The target is a molecular chaperone from Bacilli.

Target sequence: MKINITKLGLRKKSAEVKTTVGVVEKAQNLQIQLLKSDAVDFTNDDPLAVLETQKKMVQGLLQFMIDIFKLSDKEVEKIKSTLDFTDFQNFMAYVLFRFQGMSDEDWETVTKQQTEESADPKESN

Starting minibinder sequence: MTAKEKIEKVIRDFDRLIRNMKKVLRAKGIPLDSPFAKFLLKVFEILRKWGALMVLVERAERKLKNGGGDEDEDN

Structure prediction before any mutation:
Amino acid sequence: MKINITKLGLRKKSAEVKTTVGVVEKAQNLQIQLLKSDAVDFTNDDPLAVLETQKKMVQGLLQFMIDIFKLSDKEVEKIKSTLDFTDFQNFMAYVLFRFQGMSDEDWETVTKQQTEESADPKESN
Amino acid sequence: MTAKEKIEKVIRDFDRLIRNMKKVLRAKGIPLDSPFAKFLLKVFEILRKWGALMVLVERAERKLKNGGGDEDEDN
């Protein structure tokens, strides 16, 4: 599976990911971690627990990228120092979208700028 | 950009992604209540939640790091 990694800001623009048993296991572990994090109530929980959960999530997402894209320490340092967290989140959304079996064409449709920008009154449109 | 503006932007961006995702799934004939669609949409909802919260976390960590460095540590 070929993943577009342009948003990481590296020299490499794509990564070939062989969907081995190990890669599938890593993807499933990350997905389970994401689902477990949804139970955290950041309005009523201990603020320290919320911060710790968020840091573990970021670490898990980053480690996942390192493992599946085979990133060097130098590439990781560049990502950590240059990639905006919002762009990091959007990139992870793309990666998980592709791991679910959706295509780059599907992603282009999802991210196109001409959304119904709200003027869509709703359903019977 | 203020923290409030950043949070609002993250929310708008992910709401747009989620809305467009539903359209893509419908166009492909995938029911929105199918396990496949529910999982994809749930992942995006979770990322939206943590993205919006992370703006506040980033600010808090930056304040702490002003005494020790910049904000790119991730331990």

All structures and outcomes here were computed, and none was confirmed by experiment.

The first candidate changed the binder's asparagine 20 to histidine and glutamate 61 to aspartate, and was flagged as making little difference to predicted affinity. His20 kept the hydrogen bond to the backbone of target Val110 and also reached target Gln113, with no evident benefit. Binder position 61 made no lasting contact either way. The starting sequence remained the working design.

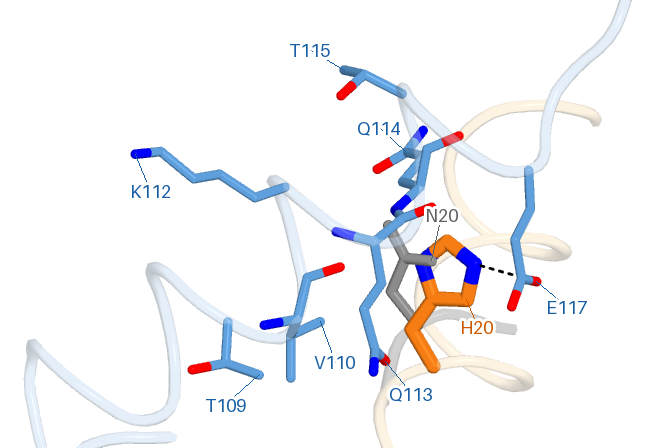
Asparagine 20 to histidine near target Val110 and Gln113, with the old side chain gray, the new one orange and target residues blue. Each close-up shows one of several predicted models, with close polar atoms joined by dashes; the text follows the consensus of the predictions, so the two can differ.

With phenylalanine 36 to tryptophan and leucine 47 to isoleucine, computed binding showed a loss relative to the working design. Trp36 added a hydrogen bond to target Gln100, and Ile47 touched target Gln89 as well as Ala93. These added contacts did not explain the loss, and both changes were dropped.

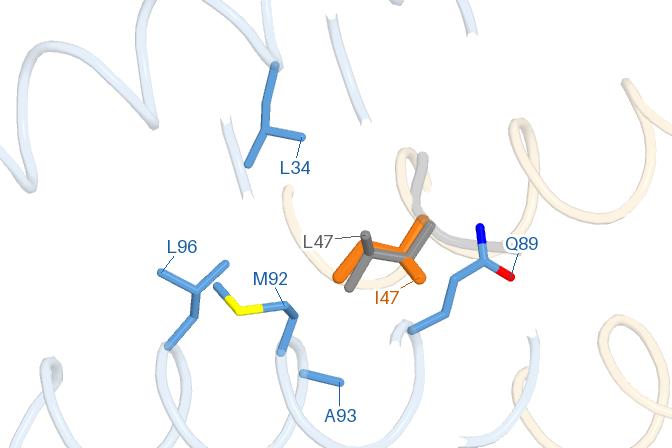
Leucine 47 to isoleucine, with target Gln89, Met92 and Ala93.

Given leucine 17 to methionine, the candidate was expected to surpass the working design in binding. Met17, on the binder's first helix, kept leucine's contacts with target Val110 and Thr111 and extended to Trp107. Nearby, binder Asn20 gained hydrogen bonds to the target backbone at Thr109 and Lys112. The longer, more flexible side chain probably seated this helix better, and it was carried forward.

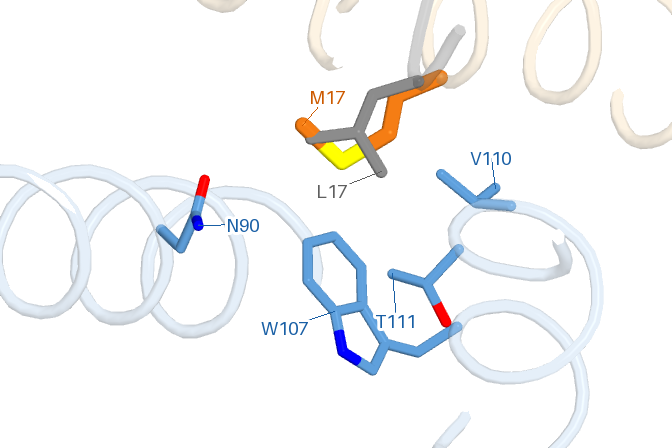
Leucine 17 to methionine, with target Trp107, Val110 and Thr111.

In terms of predicted binding, valine 10 to glutamine with glycine 51 to glutamine was neither a gain nor a loss. Both glutamines rested against target Thr86, and Gln51 hydrogen-bonded to target Gln89. However, binder Leu47 lost its backbone hydrogen bond to that same residue, so gains and losses may have cancelled. Neither change was kept.

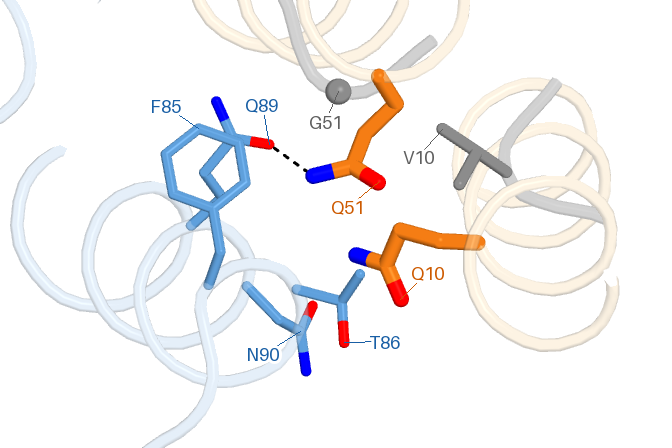
Glycine 51 to glutamine and valine 10 to glutamine, with target Thr86 and Gln89.

The modelled interaction of the candidate with lysine 28 to methionine and tryptophan 50 to asparagine lost strength against the working design. Met28 gave up the salt bridge to target Asp106. On the second helix, Trp50 had hydrogen-bonded to target Ser37 and lain across Val40, Thr53, Gln54 and Met57, whereas the small asparagine reached only Met57. Either loss could have been responsible, and the pair was discarded.

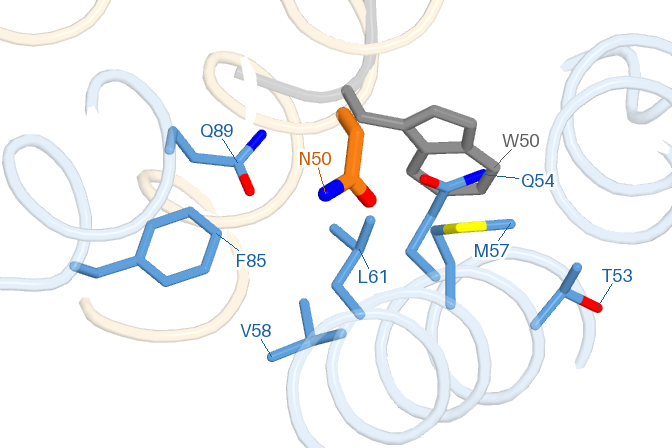
Tryptophan 50 to asparagine, with target Thr53, Gln54 and Met57.

Phenylalanine 44 to tryptophan with leucine 47 to threonine was flagged for a large predicted loss of affinity. Trp44 still met target Ala93, Phe97 and Trp107 and added Val110, but the small, polar Thr47 only grazed its mostly hydrophobic surroundings. Binder Phe36 and Phe39 also came away from target Gln100. Crowding at 44, underfilling at 47 or both may have unsettled the helix, and neither change stayed.

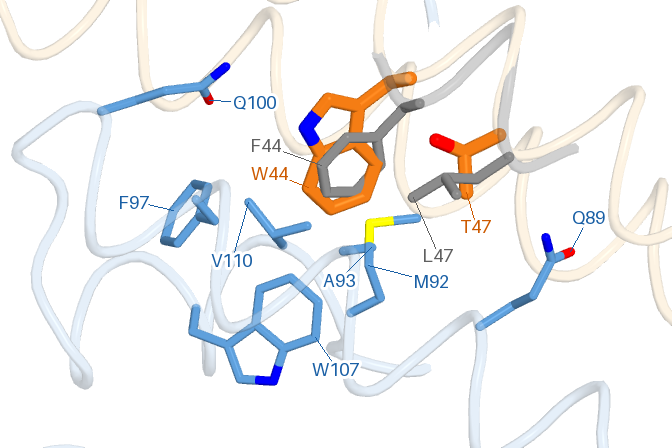
Phenylalanine 44 to tryptophan and leucine 47 to threonine, with target Ala93, Phe97 and Trp107.

Binding was next computed for phenylalanine 44 to tyrosine with leucine 47 to valine, and the result was a large loss. Tyr44 lost target Phe97, while Val47 lost target Ala93 and the backbone hydrogen bond to Gln89. A hydroxyl is costly to bury and valine is shorter than leucine, so either could have suited this greasy surface poorly. The working design stood.

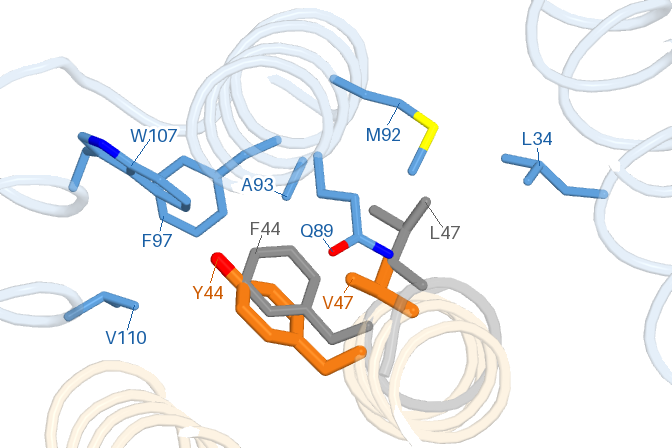
Phenylalanine 44 to tyrosine and leucine 47 to valine, with target Gln89, Ala93 and Phe97.

Given valine 24 to tyrosine and methionine 54 to tyrosine, the candidate was expected to fall short of the working design in binding. Tyr24 hydrogen-bonded to target Asp106 and reached Met102, and Tyr54 added target Val58. Yet binder Met17, Asn20 and Lys28 each lost contacts, suggesting that the extra bulk disturbed the first helix. Both changes were set aside.

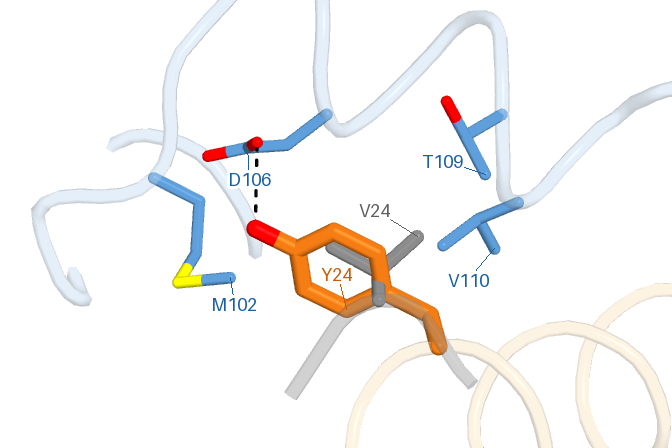
Valine 24 to tyrosine, with target Met102, Asp106 and Val110.

For predicted binding, lysine 49 to tyrosine was a step backward. The lysine had formed a salt bridge with target Asp38 and hydrogen bonds to the backbone of Asp38 and Val40. Tyrosine traded these for packing against target Phe42, which apparently could not replace a well-placed positive charge. Lys49 was retained.

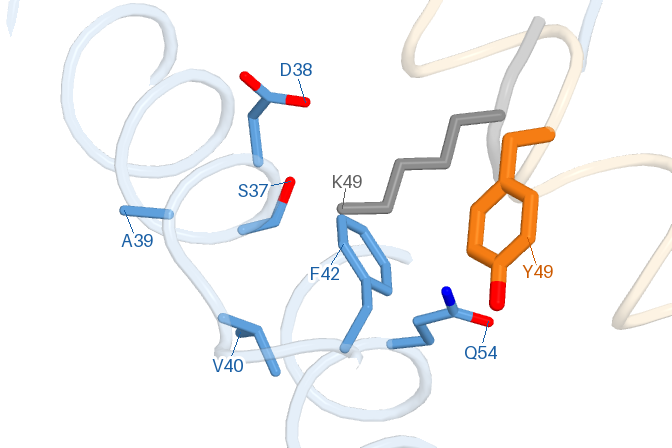
Lysine 49 to tyrosine, with target Asp38, Val40 and Phe42.

With leucine 47 to phenylalanine and methionine 54 to glutamine, the modelled interaction gained strength over the working design. Where leucine had packed against target Ala93 alone, Phe47 also reached Leu34, Leu61, Met92 and Leu96, apparently filling a hydrophobic pocket between target helices. Binder Gln54 hydrogen-bonded to the target's own Gln54 and stayed against target Phe85. Either change could have contributed, and both were carried forward.

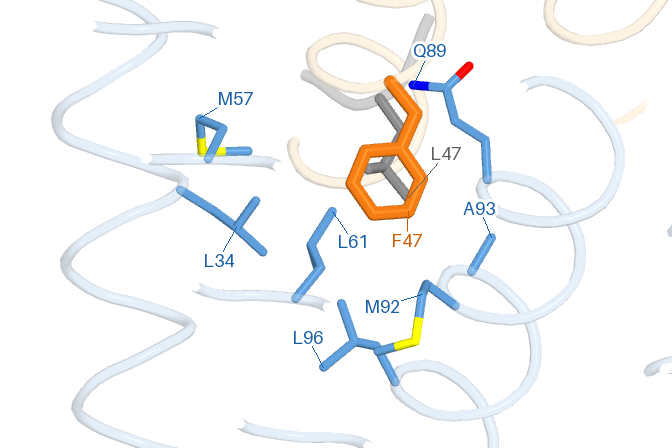
Leucine 47 to phenylalanine, with target Leu34, Leu61, Met92, Ala93 and Leu96.

Phenylalanine 14 to methionine with glutamine 54 to glutamate was flagged for a predicted loss of affinity. Binder position 14 only skimmed the target before and after, and Glu54 kept the same contacts with target Gln54 and Phe85. The contacts left the result unexplained, though partly burying a charge may have carried a cost. Neither change was adopted.

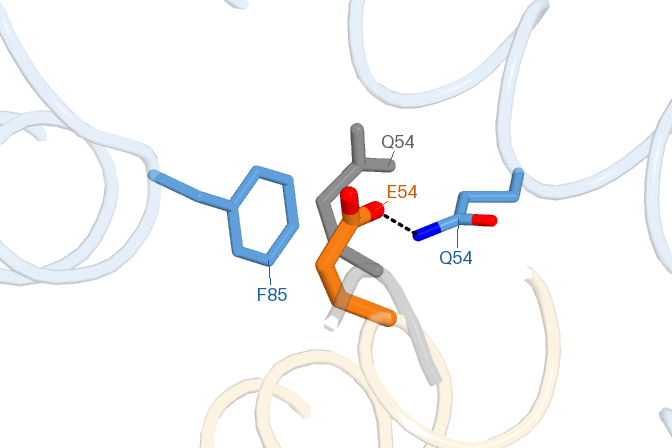
Glutamine 54 to glutamate, with target Gln54 and Phe85.

When binding was computed for valine 57 to alanine, the result was a loss relative to the working design. Valine had only brushed target Leu51 and Gln54, and alanine brushed Leu51 alone. Such light contacts gave no firm explanation, although valine may have helped cover the edge of the interface. It stayed in place.

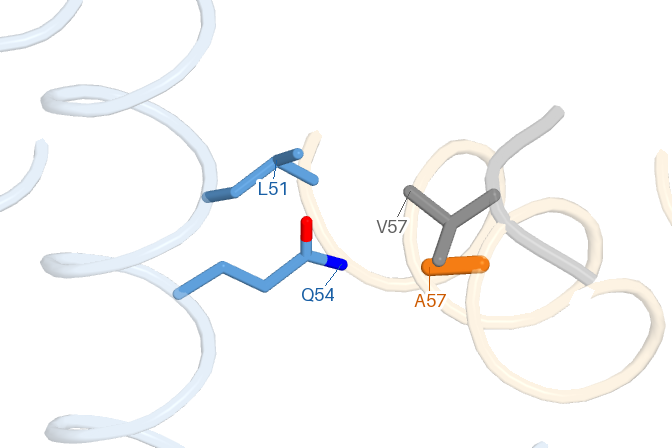
Valine 57 to alanine, with target Leu51 and Gln54.

Given arginine 16 to tryptophan and phenylalanine 47 to isoleucine, the candidate was expected to bind less well than the working design. Trp16 spread along target Thr111 to Gln114, but binder Asn20 lost its hydrogen bonds to target Thr109 and Lys112. Ile47 no longer reached target Leu34, Leu61 or Leu96, probably leaving the pocket partly empty. The pair was dropped.

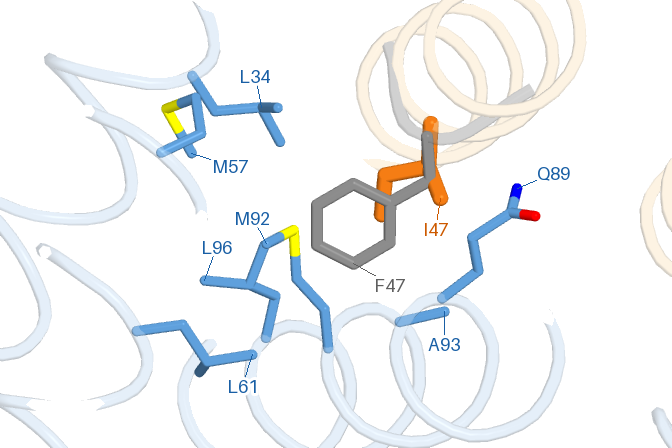
Phenylalanine 47 to isoleucine, with target Leu34, Leu61 and Leu96.

In terms of predicted binding, leucine 25 to glutamate with phenylalanine 44 to glutamate was a large step backward. The binder could not be placed reliably, so there were no new contacts to read. Leu25 had scarcely met target Met102, whereas Phe44 had sat against target Ala93, Trp107 and Val110, a nonpolar patch likely to disfavor a carboxylate. Neither glutamate was kept.

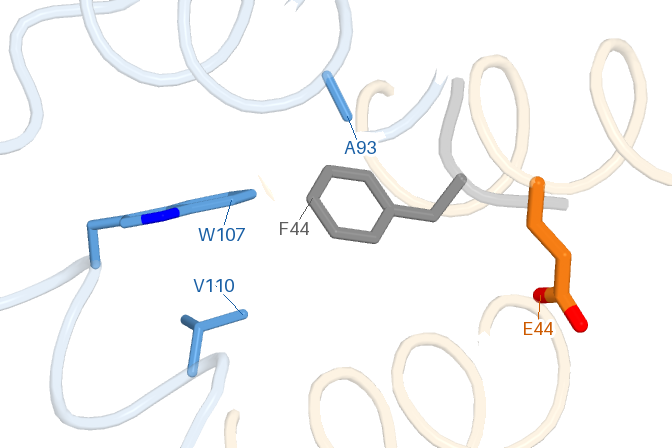
Phenylalanine 44 to glutamate, laid onto the working design's pose, with target Ala93, Trp107 and Val110.

The modelled interaction of the candidate with phenylalanine 36 to threonine and alanine 52 to isoleucine grew stronger. Thr36 gave up target Met102 but hydrogen-bonded to Gln100, while binder position 52 had no consistent target contact. A small polar residue may have fitted better at 36, or Ile52 may have acted within the binder. The hydrogen bond alone was a doubtful explanation, since Trp36 had also made one. Both changes joined the working design.

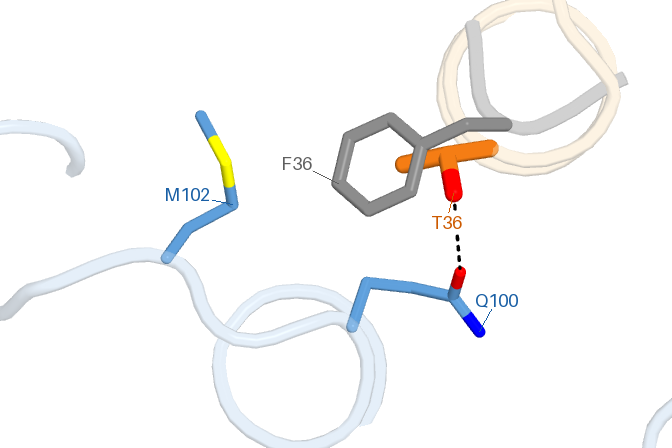
Phenylalanine 36 to threonine, with target Gln100 and Met102.

Arginine 16 to alanine with phenylalanine 47 to leucine was flagged for a large drop in predicted affinity. Ala16 lost arginine's hydrogen bonds to target Gln113 and the Lys112 backbone, and Leu47 withdrew from target Leu34, Leu61 and Met92. Each binder helix thus lost a foothold, which may explain the size of the drop. The working design was unchanged.

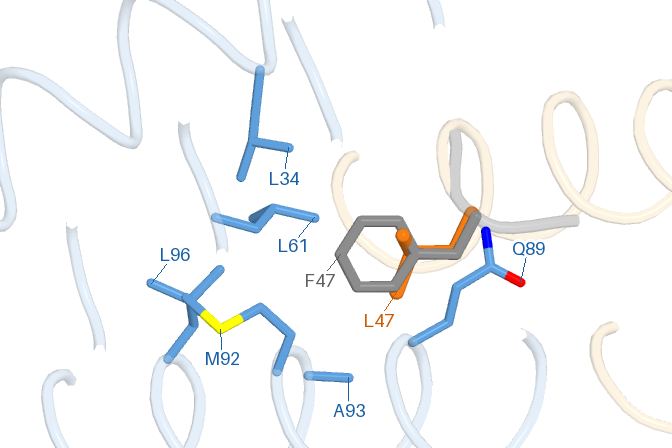
Phenylalanine 47 to leucine, with target Leu34, Leu61 and Met92.

For leucine 53 to phenylalanine with glutamine 54 to lysine, computed binding came out level with the working design. Phe53 added packing against target Val50 and Leu51, while Lys54 lost the hydrogen bond to target Gln54. The effects may have offset each other, and neither change went forward.

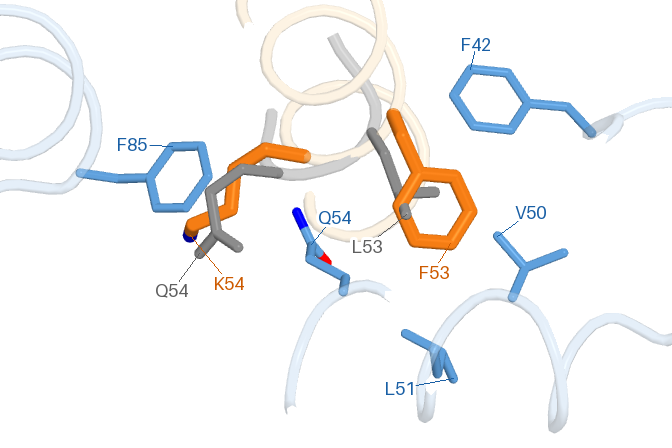
Leucine 53 to phenylalanine and glutamine 54 to lysine, with target Val50, Leu51, Gln54 and Phe85.

Given valine 24 to threonine, the candidate was expected to roughly equal the working design in binding. Threonine kept target Asp106 and Val110 and lost Thr109. Its shape resembles valine's, which probably mattered more here than its polarity. Val24 was retained.

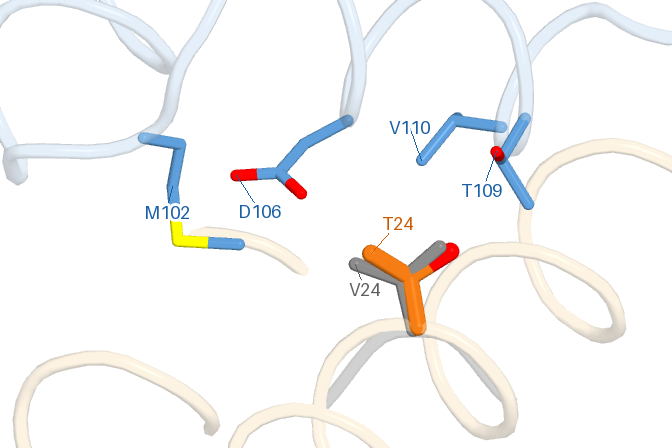
Valine 24 to threonine, with target Asp106, Thr109 and Val110.

In predicted binding, leucine 40 to glutamine with lysine 49 to methionine was a step back from the working design. Gln40 stayed against target Phe97 and Gln100 and added a hydrogen bond to the Leu96 backbone. Met49 kept target Phe42 but lost the salt bridge to Asp38 and the backbone hydrogen bonds. That echoed the tyrosine result at 49, although a polar residue at 40 may also have hurt. Both changes were discarded.

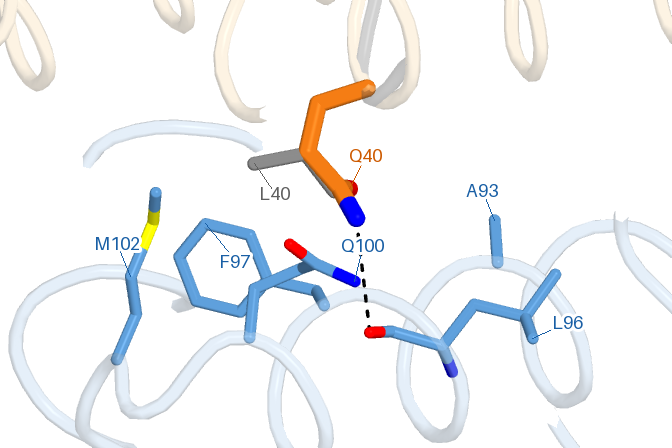
Leucine 40 to glutamine, with target Leu96, Phe97 and Gln100.

The best design overall carried leucine 17 to methionine, phenylalanine 36 to threonine, leucine 47 to phenylalanine, alanine 52 to isoleucine and methionine 54 to glutamine. It was predicted to bind far better than the start, with a confidently modelled interface.

Final sequence: MTAKEKIEKVIRDFDRMIRNMKKVLRAKGIPLDSPTAKFLLKVFEIFRKWGILQVLVERAERKLKNGGGDEDEDN

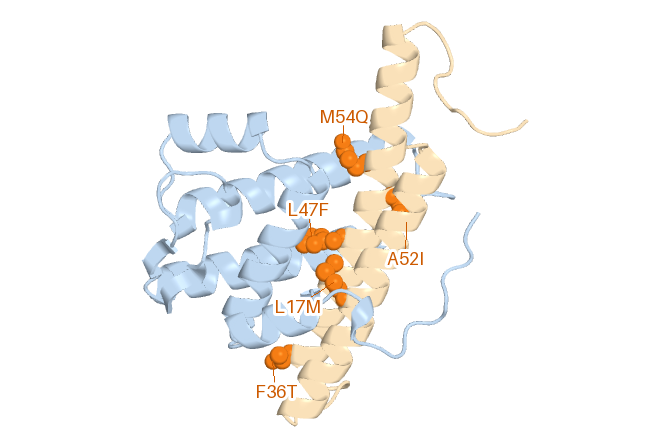
The whole final complex, with the target pale blue, the binder pale orange and side chains that differ from the start as orange spheres.

Against this target, the predictions favored an aromatic core on the binder's second helix. Phe47 filled the pocket of target Leu34, Leu61, Met92 and Ala93, Phe44 met target Ala93, Trp107 and Val110, and Trp50 stretched from target Ser37 to Met57. Around that core they favored positive charges facing target aspartates, most clearly Lys49 at Asp38 and probably Lys28 at Asp106. Neutral hydrogen-bonding side chains at binder positions 36 and 54 appeared to suit the target's glutamines. On the first helix, they favored a flexible methionine at 17 and a compact residue at 24, with Arg16 and Asn20 holding the target backbone.

The predictions argued against removing the charge at binder position 49 or trimming Val57. They also disfavored candidates with smaller residues at 47 or 50, bulkier or more polar ones at 44, or glutamate at 54, although those lessons all came from paired changes and were less certain.